# Designing a minibinder against TcrX

The target was the putative transcriptional regulatory protein TcrX from Calidithermus.

Target sequence: MARVLIIEDGLMIQGYLRRVLRVAGFQVESVLSGEEGLKAVREYRPEVVILDYWLPGANGLTVLSQLKLERPGLPVILLTANDDPEVRREALALGADRFEVKPIDPQRLLDVVQGVLGTASG

Starting minibinder: SEVRRERRRVIKKIEVQLQTFVLIPRFLAATGLEDDEEFFREFRRNFIREMREDLRELRRLDALAALED

This is the structural model for those sequences.
Amino acid sequence: MARVLIIEDGLMIQGYLRRVLRVAGFQVESVLSGEEGLKAVREYRPEVVILDYWLPGANGLTVLSQLKLERPGLPVILLTANDDPEVRREALALGADRFEVKPIDPQRLLDVVQGVLGTASG
Amino acid sequence: SEVRRERRRVIKKIEVQLQTFVLIPRFLAATGLEDDEEFFREFRRNFIREMREDLRELRRLDALAALED
């Protein structure tokens, strides 16, 4: 089953995301910072990344840009508390495959993840 | 200012933490996953810890913002 990396410093939301995805059959790893996320992409080689905008030490758009530079074909879903339309537009322009606002229900989360995996595989 | 911008971000984080804490049990109940005692124990523990941390940060930012006035 596909490998998912979660880059999210909130342990409450991280635990929820892991449970929903693992029950659906995904392999899931999670990290607490953008720096750890970039390292995990190289080592774990996820097939999709769920990325928070507000991270310690960096915003998620910086991490997104670096992920797309290193792995242009890696789907990245931004999942954020920040509902600013300008942030959404910038994220999509930088190559985010989806932009979602917290909180997210289980069916929507699964639909988004499966959708970007289906598109990426072609 | 940077202090006021950061204060608004922390308030939004707290708002989402509360929404998540209220909604997640309902979401999981709707999918038949409501009977995982270990998950919910950890879920509540993380909520309490993270809310306490963010409220402490908000108090610090409130004090700093008051100095700007």

Every structure and binding outcome here was computed, and none was measured.

## The two helices and their hydrophobic contacts

We begin with F27->R, F39->L and F47->R. In the binder's first helix, F27 lay against target I104, D105 and P106. In its second, F39 covered target G15, Y16 and R19, and F47 touched target M12. Predicted binding was much weaker, and the variant could not be placed reliably. Losing three aromatic rings, two of them to charged side chains, probably stripped away too much hydrophobic surface.

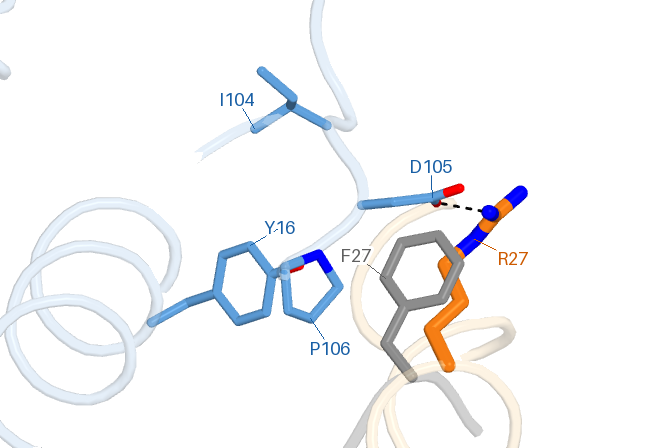
F27->R near target Y16, I104, D105 and P106, with the old side chain gray, the new one orange and the target's residues blue. In every panel, a dashed line is a polar contact in that particular model; the discussion ignores those that don't recur across predictions.

The second trial paired F21->K with N46->V. Both original residues touched target M12, and N46 also reached target L11. The result was a large predicted loss. V46 kept both neighbors, but K21 only grazed the methionine, and binder L33 lost its backbone hydrogen bond to target R19. Lysine may have been a poor cover for so greasy a patch.

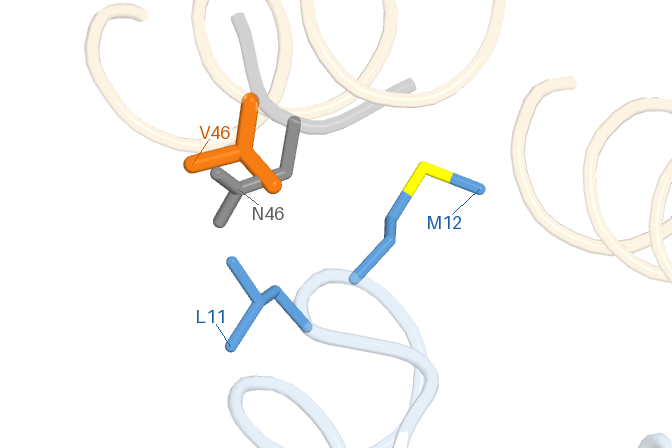
N46->V beside target L11 and M12.

Next came N46->W and E50->L. Binder N46 sat by target L11 and M12, while E50 touched target G10 and L11 and hydrogen-bonded to the backbone of L11 and M12. This pair was predicted to be severely damaging, and no dependable complex emerged. Leucine could not accept those hydrogen bonds, and tryptophan may have been too bulky next door.

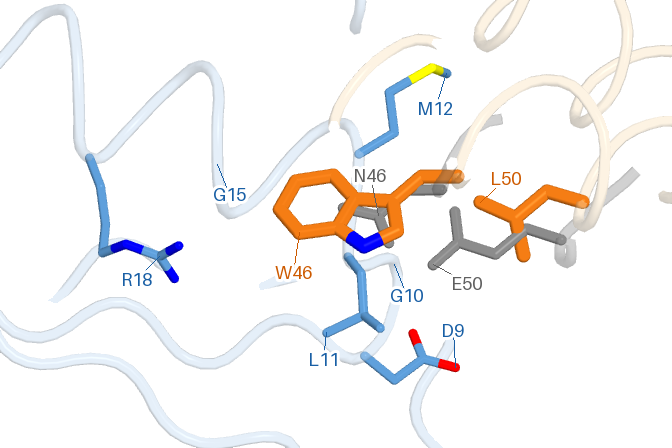
N46->W and E50->L, with target D9, G10, L11, M12, G15 and R18.

Trial 4 ran along the first helix with K12->L, T20->G and F27->H. Binder K12 had touched target W54 and A81 and formed a salt bridge with D83. T20 had met target M12, and F27 the target's I104 to P106 stretch. The variant underperformed badly in silico. None of the new residues held a lasting contact, which suggested that this helix had lost much of its grip.

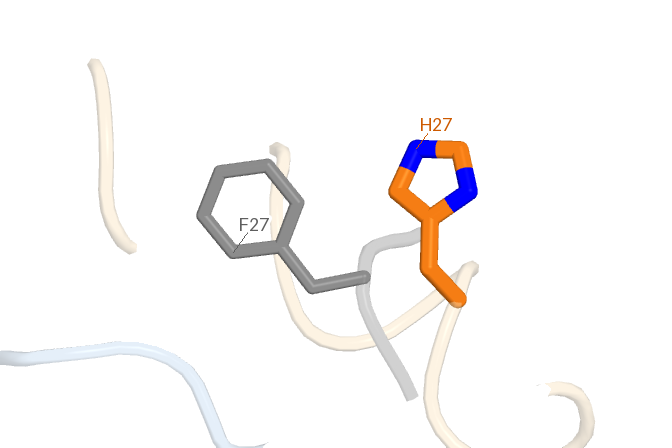
F27->H, with the old binder laid onto the new pose and no target residues drawn.

Trial 5 combined T20->N, N46->S and E50->P, replacing three binder residues that contacted target M12 or its backbone. Predicted binding fell sharply, and the binding mode became uncertain. Proline removed the glutamate's hydrogen bonds and probably strained the second helix, though the other mutations could have contributed.

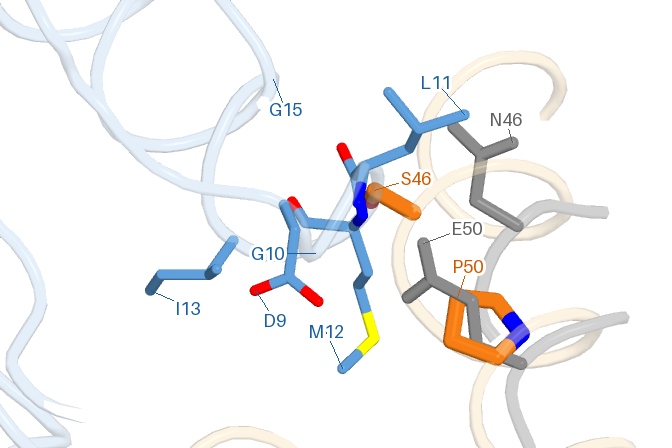
N46->S and E50->P laid onto the earlier design's pose, with target D9, G10, L11, M12, I13 and G15.

## The edges and center of the binding face

In trial 6, K12->E reversed the binder charge paired with target D83, and F27->Y added a hydroxyl to the ring beside target I104, D105 and P106. This was a predicted loss. Y27 kept those neighbors and E12 hydrogen-bonded to target W54, but the D83 salt bridge disappeared. Two acids near each other may have been unfavorable.

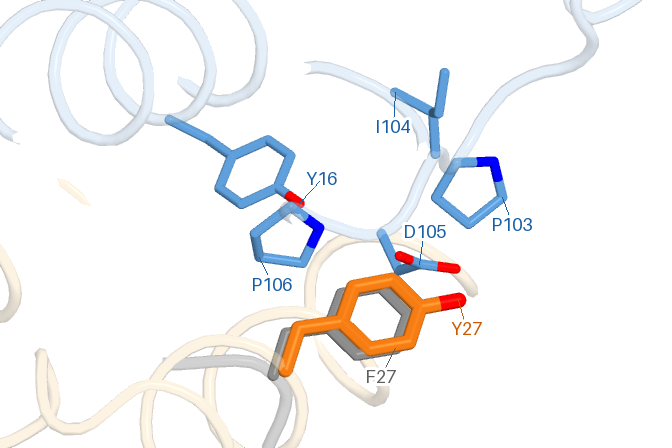
F27->Y among target Y16, P103, I104, D105 and P106.

Then came L33->F and N46->T. From the binder's loop, L33 touched target V23 and made a backbone hydrogen bond to target R19; N46 rested on target L11 and M12. Predicted binding was weaker. The new side chains met the same hydrophobic partners, but the hydrogen bond went, as did binder L28's contact with target Y16. The larger ring may have displaced the loop.

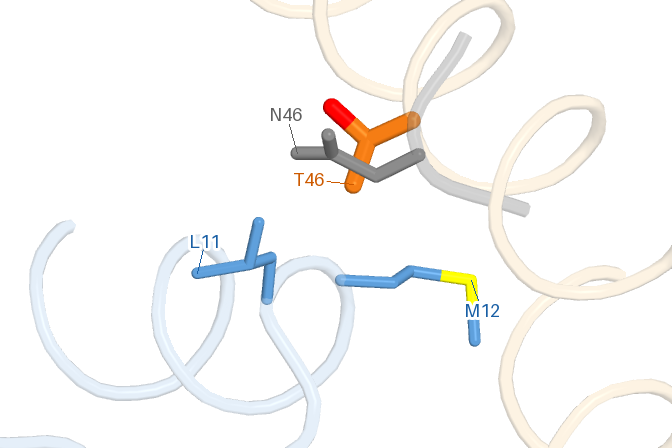
N46->T next to target L11 and M12.

Trial 8 introduced R9->E, T20->I and F43->W. Binder R9 had leaned on target W54, and the other two on target M12. The combination underperformed in silico. All three contacts survived, I20 also reached target I13, and W43 added a hydrogen bond to the target's M12 backbone. The contacts did not explain this result.

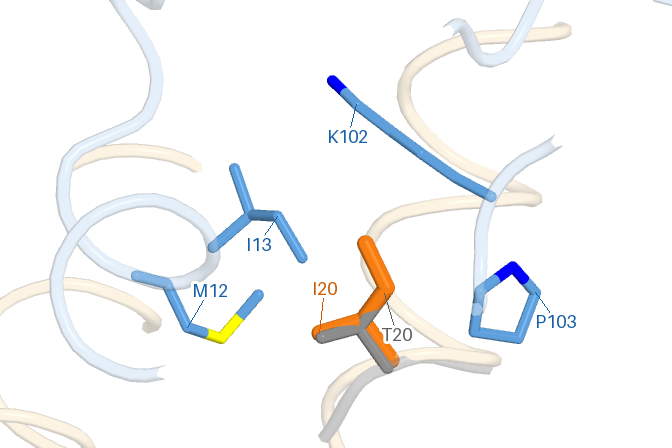
T20->I with target M12, I13, K102 and P103.

Trial 9 changed three phenylalanines through F21->L, F27->W and F43->G. Binder F21 and F43 had touched target M12, and F27 had covered target I104 to P106. The predicted loss was large. W27 spread onto target Y16 and P103, but L21 and G43 left M12 largely unattended, and binder E50 lost its hydrogen bond to that residue's backbone. Uncovering the methionine plausibly outweighed the tryptophan's extra reach.

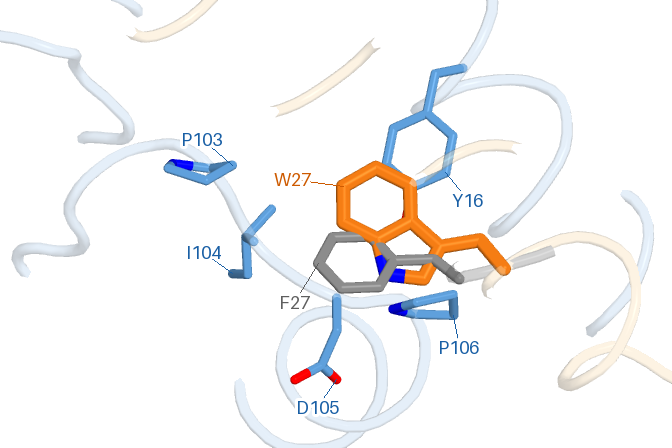
F27->W against target Y16, P103, I104, D105 and P106.

## The binder's loop and its flanking helices

Trial 10 brought Q17->R and L33->R. Binder Q17 only brushed target M12, while L33 had its contact with target V23 and backbone hydrogen bond to R19. The pair was predicted to be advantageous, and both mutations entered the working design.

R17 now lay against target M12, and binder T20 and L23 reached target Y16, while F27 shifted from target I104 and D105 toward V20 and V23. R33 kept the V23 contact but put a positive charge near target R19. The gain may have come from the reseated first helix, although neither mutation was tested alone.

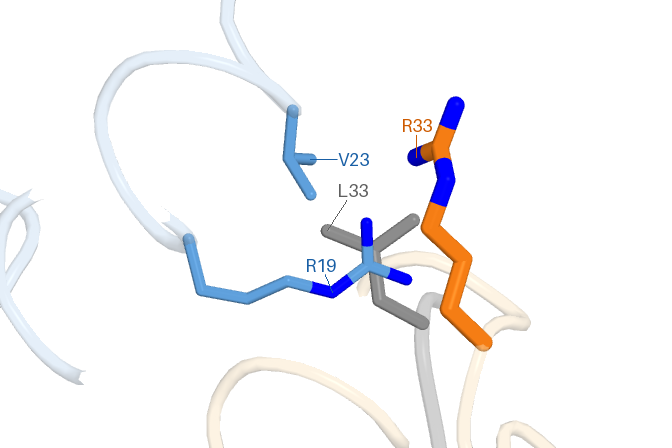
L33->R near target R19 and V23, with the old binder laid onto the new pose.

On this new background came K12->Q, F27->S and E50->L. Binder K12 touched target A81, F27 covered target V20, V23 and P106, and E50 bonded to the target's L11 and M12 backbone. Predicted binding was far weaker, with no trustworthy placement of the binder. Removing a hydrophobic anchor and a polar one together was probably too much.

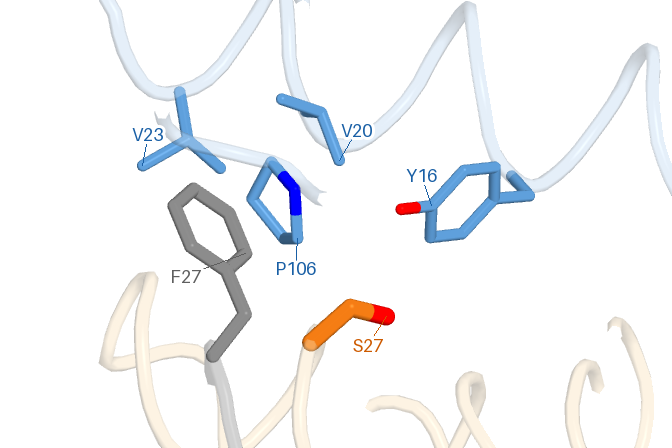
F27->S with target Y16, V20, V23 and P106.

Trial 12 neutralized two binder acids with D36->S and E50->Q. The first had formed a salt bridge with target R19, and the second held the target's L11 and M12 backbone. The change was predicted to be very damaging. Q50 preserved the hydrogen bonds, whereas S36 scarcely reached R19. The lost salt bridge was a likely cause, but a neutral amide may also have held the backbone less firmly.

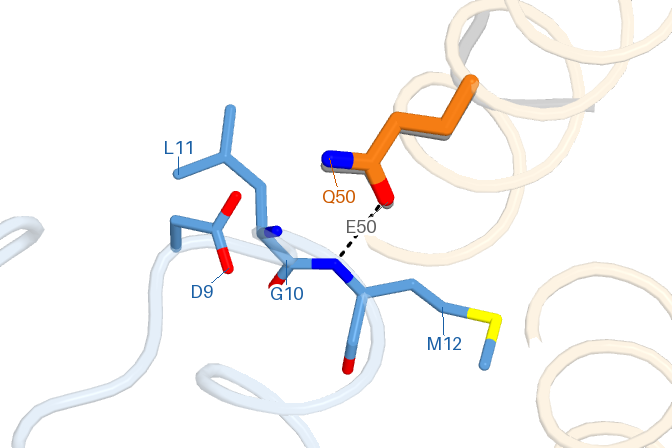
E50->Q beside target D9, G10, L11 and M12.

Trial 13 combined K13->E, I24->M and G32->P. In the working design, K13 and the loop residue G32 had no persistent target partner, while I24 touched target Y16 and R19. This variant outperformed in silico, and all three mutations were carried forward.

E13 met target W54, M24 kept the isoleucine's partners, and P32 remained out of contact. Binder D35 gained a salt bridge with target R19, and F27 also reached that arginine. Proline may have stiffened the loop in a useful shape, but its share of the gain could not be separated out.

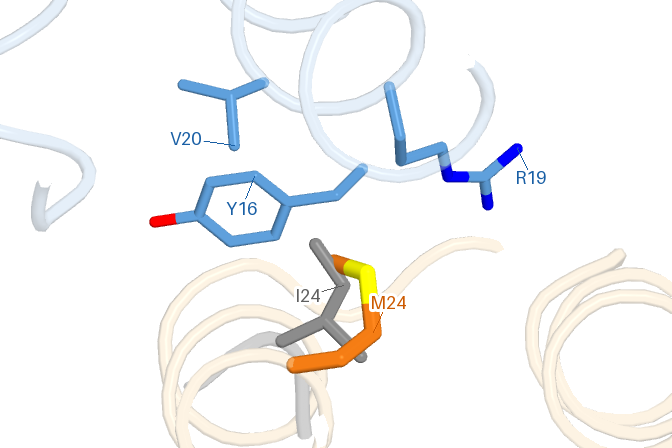
I24->M against target Y16, R19 and V20.

## Around target K102 and R19

Next were V16->R and F27->Y. Binder V16 sat against target A81 and K102, and F27 against target R19, V20, V23 and P106. A large predicted loss followed. R16 kept the valine's partners and added a salt bridge to target D83 and a hydrogen bond to the K102 backbone. However, Y27 touched only target D105 and P106, and binder T20 and L23 left target Y16. The new polar bonds apparently could not make up for the disturbed packing.

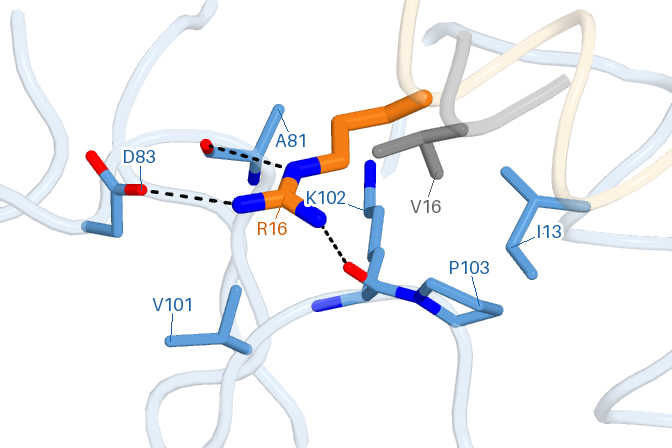
V16->R with target I13, A81, D83, V101, K102 and P103.

Trial 15 tested V16->E, again at the contact with target A81 and K102, together with R33->Q, where the binder's arginine stood close to target R19. The pair was predicted to be tolerated, with essentially no change, and the working design stayed as it was. E16 kept both neighbors and Q33 touched target R19 and V23, while binder K12 lost target A81. Either the like-charge pairing had cost little, or the two mutations offset each other.

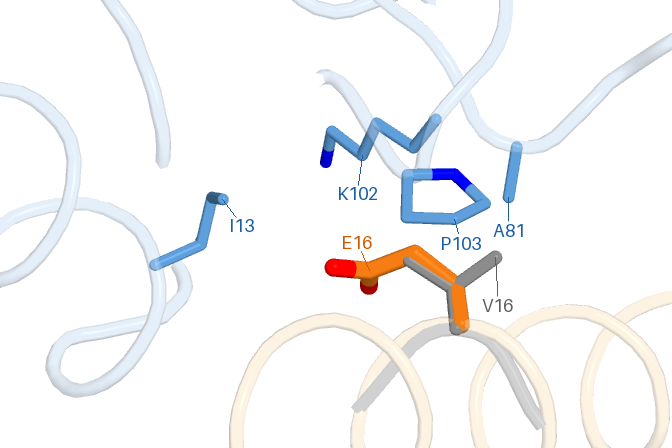
V16->E with target I13, A81, K102 and P103.

Trial 16 made L23->Y, R33->Y and D35->R. Binder L23 bridged target Y16 and D105, R33 lay near target R19, and D35 formed a salt bridge with it. Predicted binding was much weaker. Y33 touched target R19 and V23, but Y23 and R35 found no stable partners. The charge reversal and the lost leucine packing probably both hurt.

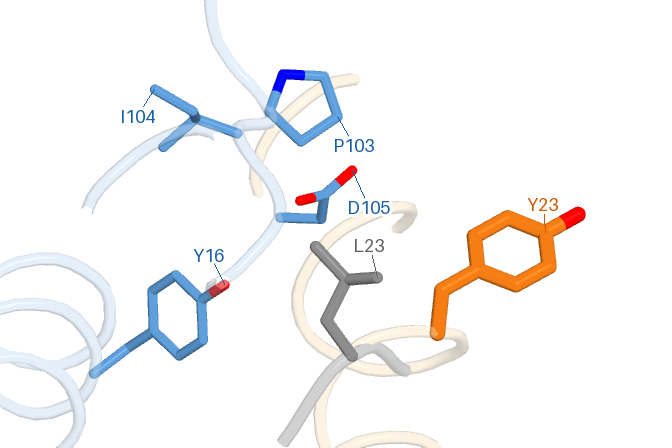
L23->Y near target Y16, P103, I104 and D105.

## What TcrX asks of a binder

The best design overall came from trial 13 and carried K13->E, Q17->R, I24->M, G32->P and L33->R. Its interface was modelled with confidence, and its predicted binding was far stronger than that of the start.

Final sequence: SEVRRERRRVIKEIEVRLQTFVLMPRFLAATPREDDEEFFREFRRNFIREMREDLRELRRLDALAALED

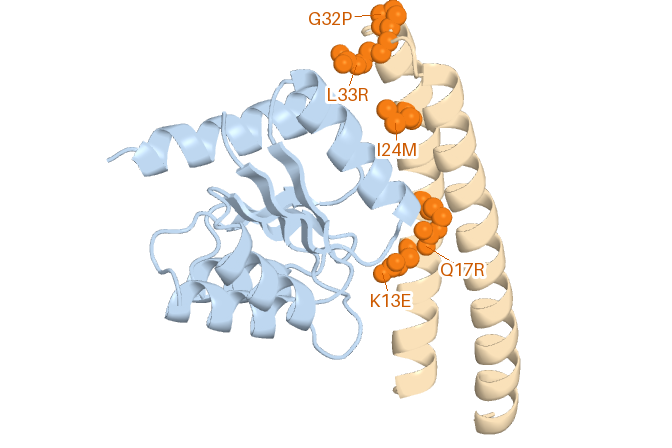
The final complex, with the target pale blue, the binder pale orange and the side chains that differ from the start as orange spheres.

Because mutations always came in groups, these preferences are inferences. The predictions favored a well-covered target M12, surrounded by binder R17, T20, F43, N46 and F47, and hydrophobic side chains such as binder L23, M24 and F43 against target Y16. They also favored phenylalanine at binder position 27, over target V20, V23 and P106. Every variant that replaced it fared worse, even with another aromatic residue.

Around this center, the predictions favored binder acids at 35 and 36 facing target R19, glutamate at 50 holding the target's L11 and M12 backbone, and lysine at 12 near target D83. Binder position 16 accepted valine or glutamate, and position 33 arginine or glutamine, while both variants with an aromatic residue at 33 lost ground. The changes to avoid, by these predictions, were shrinking or charging the binder's phenylalanines, removing those acids, and trading central packing for extra polar bonds at the edge.